# Mutating a minibinder against a Pyrobaculum protein

The target is the PAE0736-like N-terminal domain-containing protein from Pyrobaculum.

Target sequence: MGVAHVLVITVPKKERIVARDLCDCLYYYDQAVECRVLSPSRVYIRTSIDYLHECLKLKYFEKLIKNIEIFDFVSTSKPSCTECRVIQIGDLYFVKSRV

Starting binder: MKISDEQFEELLEKAKEIPRELYGDKIEVDEKNIKKIVEIVAEVVSNGGDPEELAEIYGKLTEEEESSLAEYIREVGLRFLFAVLKAALKIAAQ

Computed backbone of the complex, before any changes:
Amino acid sequence: MGVAHVLVITVPKKERIVARDLCDCLYYYDQAVECRVLSPSRVYIRTSIDYLHECLKLKYFEKLIKNIEIFDFVSTSKPSCTECRVIQIGDLYFVKSRV
Amino acid sequence: MKISDEQFEELLEKAKEIPRELYGDKIEVDEKNIKKIVEIVAEVVSNGGDPEELAEIYGKLTEEEESSLAEYIREVGLRFLFAVLKAALKIAAQ
């Protein structure tokens, strides 16, 4: 039920198409969904994990998405957590607790 | 078949309103192409209303280069097609 912070890795040059189309699918379930192209092949999506899984059932996305990773939170400040997986893309830090 | 001629006309009138609801004045209400999209959605509903079928059709159409329909679909996006499908399923359930 909670909000998930999703990093989508797309095939090359498809990040804008994926951001639009996946967000359009998610919008069907939740008009509050947010999607943002962060960099080439990298899309940030803030959505419910259940709705994300429903949209990912569509085979349409299989050829467009290389990988998806879900994080606990996203911050503009470098986290001080010593037991965290952290990925920085632009000014955003994607943080997932390893514990 | 789950959409009567009367239900089709109701869906068509609703589909003409959806671009303004989604995009305001940014996208033209192209009645000819909207009718073609409604025909596509009605066929998907008659086959069971599976969003996967509609997404497959969308993917194929967005790759066409010499089609007025394909150009319009690229502009209005999958969001519009799913909005029309949602409206169609609601009308068919009445």
């Amino acid at each position: 039920m909670g909000v998930a912070h999703v990093l989508v890795i797309t095939v090359p040059k498809k990040e804008r198409i994926v951001a639009r189309d996946l967000c359009d699918c998610l919008y069907y379930y939740d008009q509050a969904v947010e999607c943002r192209v962060l960099s080439p092949s990298r899309v940030y999506i803030r959505t419910s994990i259940d709705y994300l899984h429903e949209c990912l059932k569509l085979k349409y996305f299989e050829k467009l998405i290389k990988n998806i990773e879900i994080f606990d939170f996203v911050s503009t400040s470098k986290p001080s957590c010593t037991e965290c997986r952290v990925i920085q893309i632009g000014d955003l830090y994607f943080v997932k607790s390893r514990v | 078949m789950k959409i009567s001629d009367e239900q089709f006309e109701e869906l068509l009138e609703k589909a003409k309103e959806i671009p303004r609801e989604l995009y305001g004045d940014k996208i033209e209400v192209d009645e000819k192409n909207i009718k073609k999209i409604v025909e596509i959605v009605a066929e998907v509903v008659s086959n069971g209303g599976d969003p996967e079928e509609l997404a497959e059709i969308y993917g194929k159409l967005t790759e066409e280069e010499e089609s007025s329909l394909a150009e319009y679909i690229r502009e209005v996006g999958l969001r519009f097609l799913f909005a029309v499908l949602k409206a169609a399923l609601k009308i068919a359930a009445q």

Every structure and binding outcome here comes from prediction, and none from measurement.

## Candidate 1: Leu22Glu

Leu22Glu, in the binder's first helix, has a negative predicted effect. The leucine only grazes target Tyr27, yet with glutamate the binder cannot be placed on the target with confidence. So light a contact hardly explains that; perhaps the leucine also supports the binder's own fold. The starting design remains the parent.

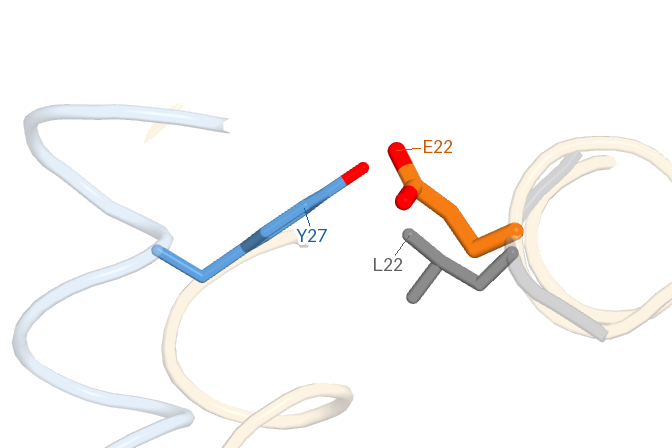
Leu22Glu beside target Tyr27, with the old side chain in gray, the new one in orange and the target in blue. Here and below, any dashes link polar atoms that lie close in one sampled model; the text goes by what most predictions agree on, which may be fewer bonds.

## Candidate 2: Phe82Val

For Phe82Val, in helix 5, the predicted effect is strongly negative. The parent's ring rests against target Cys25, Tyr28 and Leu58, a largely hydrophobic patch, whereas the mutant has no reliable binding mode. Valine is hydrophobic too, but probably too short to span those residues, and its branched β-carbon suits a helix less well.

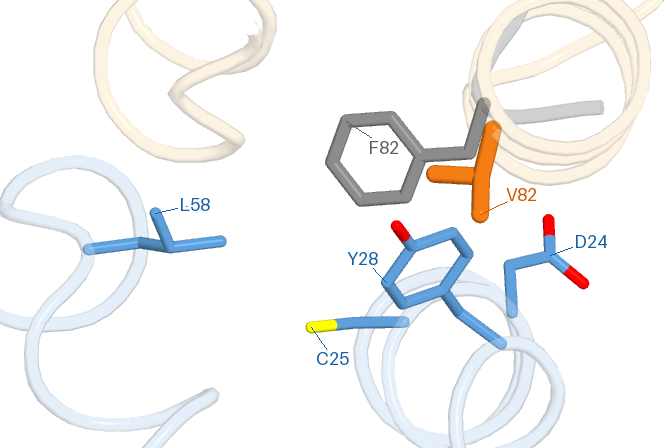
Phe82Val with target Asp24, Cys25, Tyr28 and Leu58.

## Candidate 3: Phe82Lys

Phe82Lys changes the same position, with a large negative predicted effect. The ring that covered target Cys25, Tyr28 and Leu58 is gone, and no convincing complex forms. Lysine has the reach that valine lacks, but it offers no flat face and would presumably bring a charge into a nonpolar site.

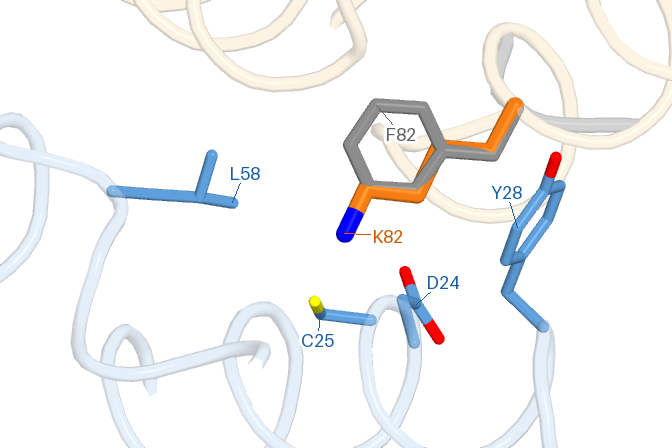
Phe82Lys laid onto the parent's pose, near target Asp24, Cys25, Tyr28 and Leu58.

## Candidate 4: Arg79Thr

The predicted effect of Arg79Thr, a turn earlier in helix 5, is sharply negative. Arg79 lies against target Asp24 and Tyr27, and holds the aspartate through both a salt bridge and a hydrogen bond from its own backbone. With threonine, the binder's placement becomes uncertain. Threonine could in principle keep the backbone bond, so the likelier losses are arginine's charge and length.

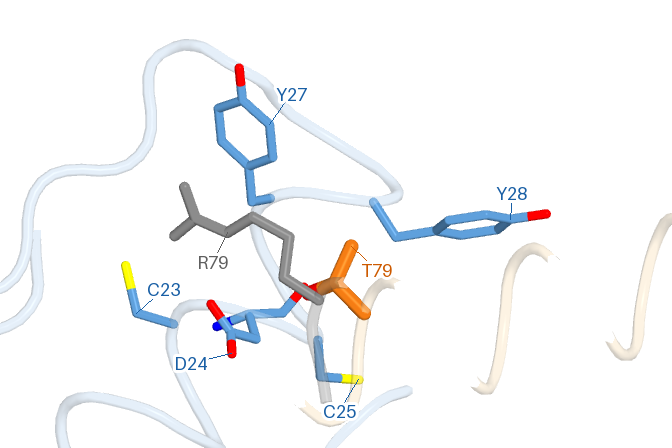
Arg79Thr among target Cys23, Asp24, Cys25, Tyr27 and Tyr28.

## Candidate 5: Glu52Asp

Glu52Asp shortens an acidic side chain in helix 3, and the predicted effect is positive. Both residues sit against target Leu58 and Lys59 and hydrogen-bond to the Lys59 backbone, so the contacts alone do not explain the gain. Aspartate has one fewer rotatable bond and may give up less freedom in making the same interactions. This candidate becomes the parent.

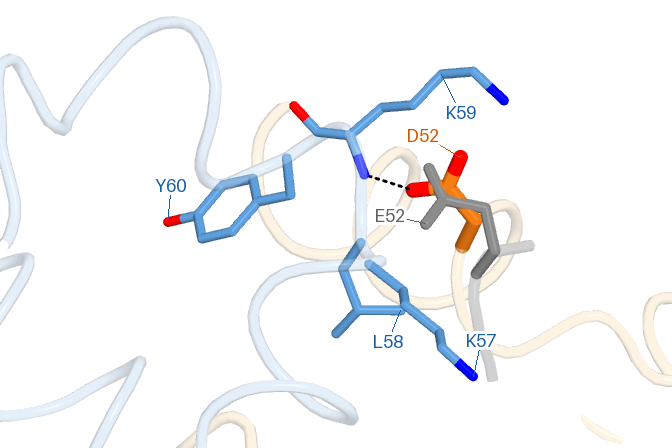
Glu52Asp alongside target Lys57, Leu58, Lys59 and Tyr60.

## Candidate 6: Tyr58Phe

Removing a hydroxyl from helix 3 with Tyr58Phe has a strongly negative predicted effect. Binder Tyr58 hydrogen-bonds to target Asp21 and nestles against both that residue and Tyr60. Phenylalanine cannot make the bond and only skims the pair. The hydrogen bond from the binder's Arg74 backbone to target Arg20 disappears as well, suggesting that the hydroxyl holds this part of the interface in register.

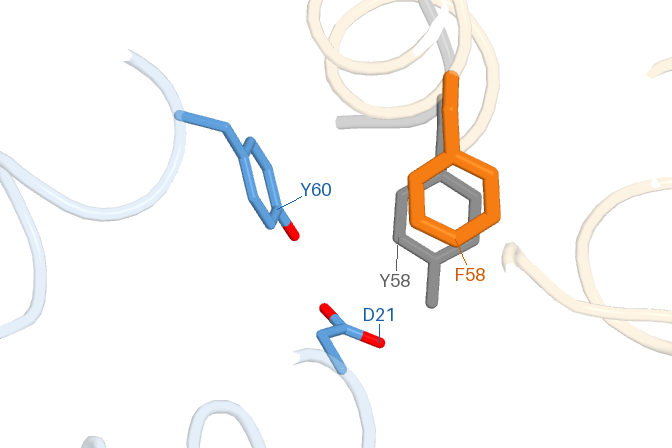
Tyr58Phe with target Asp21 and Tyr60.

## Candidate 7: Val76Ile

With Val76Ile, in helix 4, the predicted effect is essentially neutral. Neither residue keeps a consistent contact with the target, and both are branched and hydrophobic, so the added carbon probably changes little that the target encounters. The parent keeps its valine.

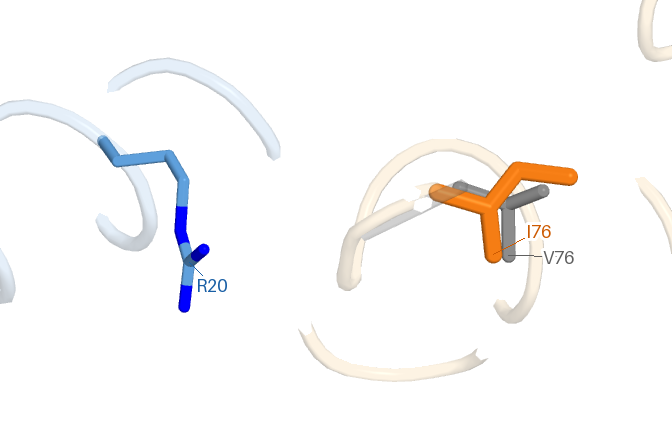
Val76Ile, shown with target Arg20.

## Candidate 8: Asp52Gln

Asp52Gln trades the acid for a longer, neutral amide, and its predicted effect is negative. Glutamine still meets target Leu58 but gives up both the packing and the backbone hydrogen bond with Lys59.

The wider interface shifts too. Binder Pro51, Ala55 and Leu78 gain contact with target Tyr28, Leu58 and Asp24, respectively, while binder Tyr58 loses its packing against target Tyr60 and binder Phe82 against target Leu58. Since the similarly sized glutamate does engage Lys59, the missing charge seems a likelier cause than length alone.

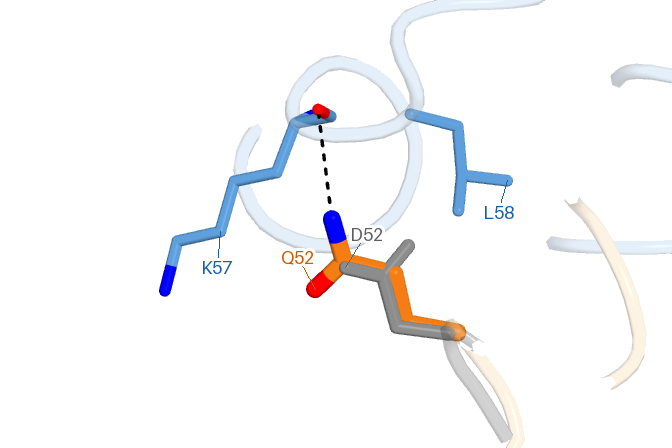
Asp52Gln near target Lys57 and Leu58, with the parent laid onto the new pose.

## Candidate 9: Phe82Tyr

Adding a hydroxyl through Phe82Tyr gives a negative predicted effect. In the current parent, the ring contacts target Cys25 and Leu58; tyrosine keeps both and adds Tyr28, so lost packing is not the explanation. One possibility is that the hydroxyl sheds water without finding a hydrogen-bond partner. The penalty is milder than valine or lysine incurred in the starting design, consistent with a preference for a ring.

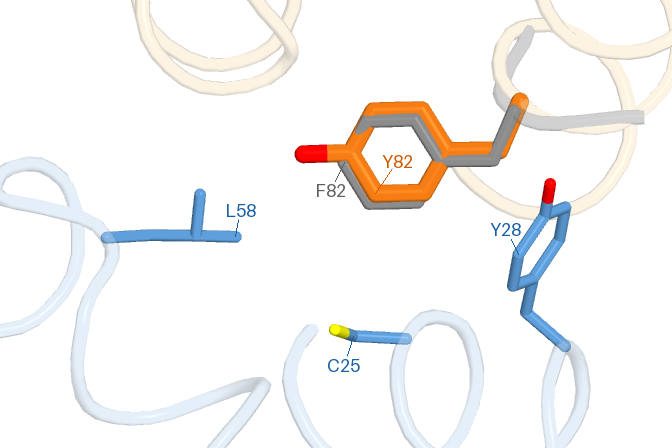
Phe82Tyr beside target Cys25, Tyr28 and Leu58.

## Candidate 10: Leu22Pro

Back in helix 1, Leu22Pro has a severely negative predicted effect. The parent's leucine brushes target Tyr27, and the mutant yields no dependable complex. Proline lacks the amide hydrogen used in helical bonding and restricts the backbone, so a distorted helix is a more plausible cause than the loss of that faint contact.

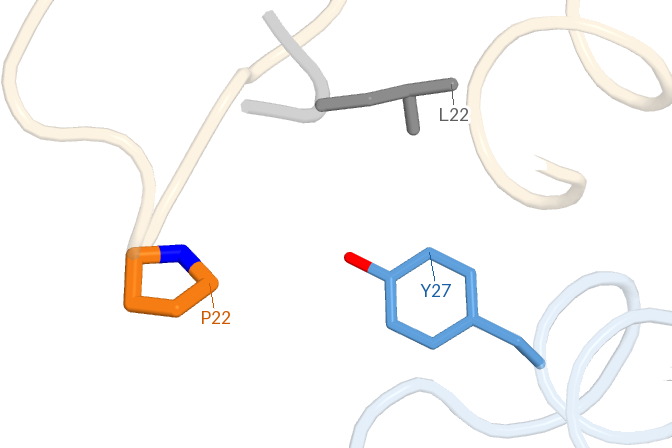
Leu22Pro superposed on the parent's pose, next to target Tyr27.

## Candidate 11: Asp52Trp

The predicted effect of Asp52Trp is heavily negative. Aspartate fits against target Leu58 and Lys59 and bonds to the latter's backbone; with tryptophan, the binder finds no well-defined seat. The indole is uncharged and may be too bulky for a site where a small acid has fared best.

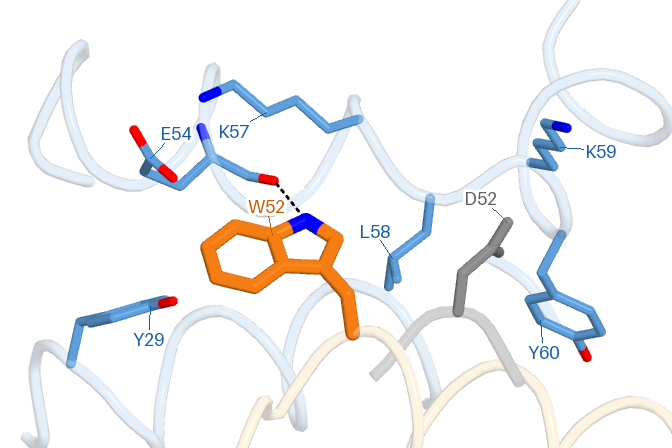
Asp52Trp with target Tyr29, Glu54 and the stretch from Lys57 to Tyr60.

## Candidate 12: Phe82Arg

Phe82Arg carries a large negative predicted effect. It removes the ring lying on target Cys25 and Leu58 and leaves the binding mode unresolved. Arginine ends in a flat group, but that group is charged and strongly hydrated. Together with the lysine result, this suggests that the patch tolerates positive charge poorly.

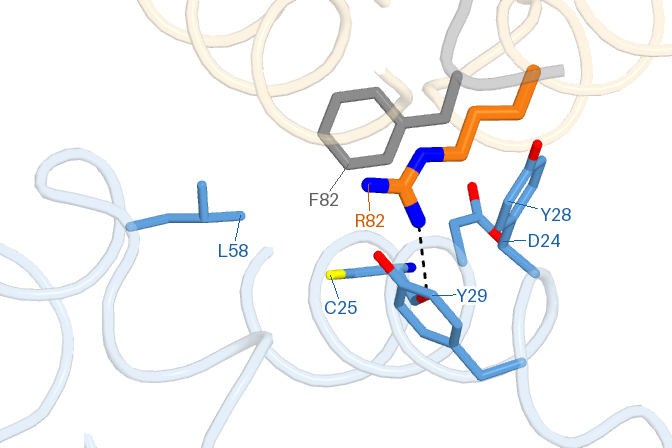
Phe82Arg among target Asp24, Cys25, Tyr28, Tyr29 and Leu58.

## Candidate 13: Leu22Glu

Leu22Glu, now made in the parent carrying Asp52, again has a negative predicted effect. This time the complex can be placed, and glutamate grazes target Tyr27 much as leucine does. The contacts therefore offer no explanation, although the same result in two backgrounds argues that a hydrophobic residue suits this position better than an acid.

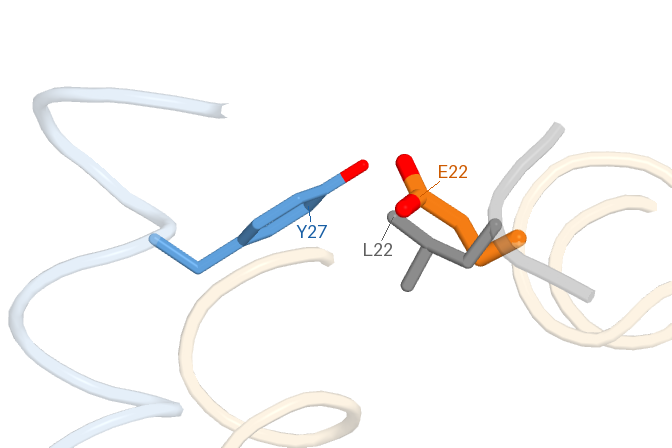
Leu22Glu, shown with target Tyr27.

## Candidate 14: Thr62Ile

For Thr62Ile, in helix 3, the predicted effect is positive. Threonine makes no lasting contact with the target, whereas isoleucine just reaches target Ile17 and Tyr60. Binder Glu56 also gains a hydrogen bond to the Tyr60 backbone. A more hydrophobic side chain suits those neighbours and may help the helix settle into place. The mutation joins Asp52 in the new parent.

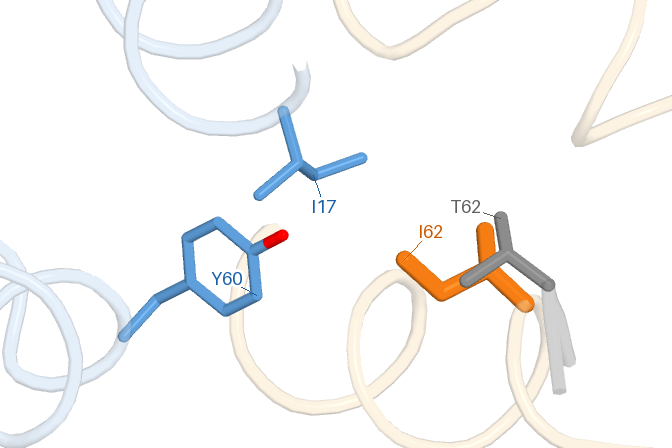
Thr62Ile near target Ile17 and Tyr60.

## Candidate 15: Pro51Leu

Pro51Leu, earlier in helix 3, produces a strongly positive predicted effect. Proline only brushes target Leu58, while leucine makes a proper packing contact with target Tyr28. Elsewhere, binder Leu78 comes to rest on target Asp21, and binder Asp52 loses its packing against target Lys59. Leucine probably helps by covering more of the hydrophobic patch that binder Phe82 uses, though freeing the backbone from proline may contribute. This candidate takes over as the parent.

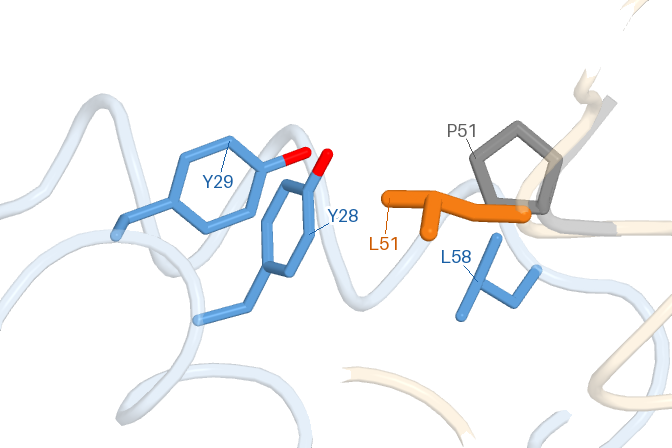
Pro51Leu with target Tyr28, Tyr29 and Leu58.

## Candidate 16: Leu51Ala

Trimming that side chain with Leu51Ala has a negative predicted effect. Alanine loses the packing against target Tyr28 and merely skims Leu58, as proline did. Binder Lys86 also loses its hydrogen bond to the Tyr28 backbone. Since alanine suits helices and is equally free of proline's constraint, leucine's larger side chain appears to supply at least part of its advantage. Leu51 stays.

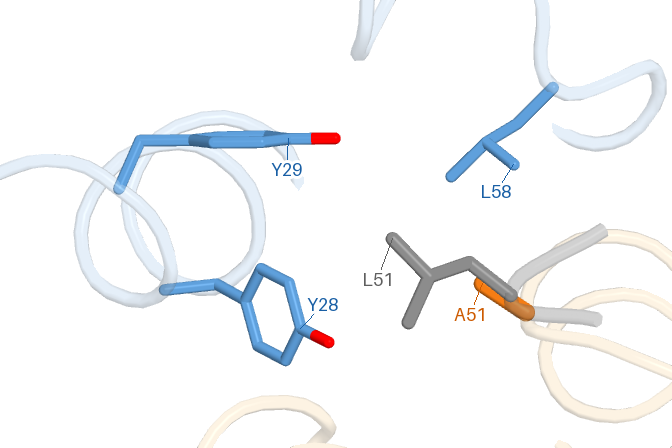
Leu51Ala beside target Tyr28, Tyr29 and Leu58.

## The resulting design

The best design is candidate 15, which carries Pro51Leu, Glu52Asp and Thr62Ile. Their combined predicted effect relative to the start is strongly positive, and the interface is modelled with confidence.

Final binder: MKISDEQFEELLEKAKEIPRELYGDKIEVDEKNIKKIVEIVAEVVSNGGDLDELAEIYGKLIEEEESSLAEYIREVGLRFLFAVLKAALKIAAQ

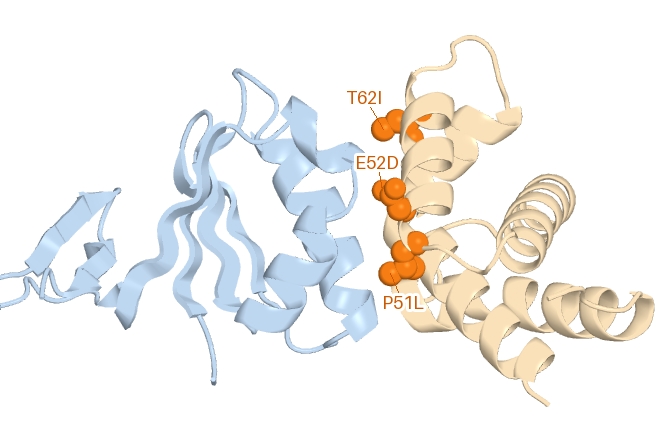
The whole final complex, with the target in pale blue, the binder in pale orange and the side chains that differ from the start as orange spheres.

## What this target wants from a binder

The predictions favor a binder that covers the hydrophobic patch of target Cys25, Tyr28 and Leu58 while satisfying the polar groups around it. On that patch, they prefer phenylalanine at binder position 82 and leucine at 51, with binder Lys86 lying against Tyr28 and bonding to its backbone.

Among the polar contacts, they favor tyrosine at binder position 58 to hydrogen-bond to target Asp21, and arginine at 79 to pair with target Asp24. Position 52 does best with a short acid, which in the final model forms a salt bridge with target Lys59 as well as bonding to its backbone. Binder Glu56, Arg74 and Leu78 add backbone-mediated hydrogen bonds to target Tyr60, Arg20 and Asp24, respectively, though their side-chain preferences are untested.

Hydrophobic residues are also favored at two less obvious binder positions: isoleucine at 62, near target Ile17 and Tyr60, and leucine at 22, which ends up resting on target Tyr27.

The predictions argue against a small, positively charged or hydroxyl-bearing residue at 82, proline or alanine at 51, a larger neutral residue at 52, and glutamate or proline at 22. They weigh heavily against giving up the hydroxyl at 58 or the long, basic side chain at 79.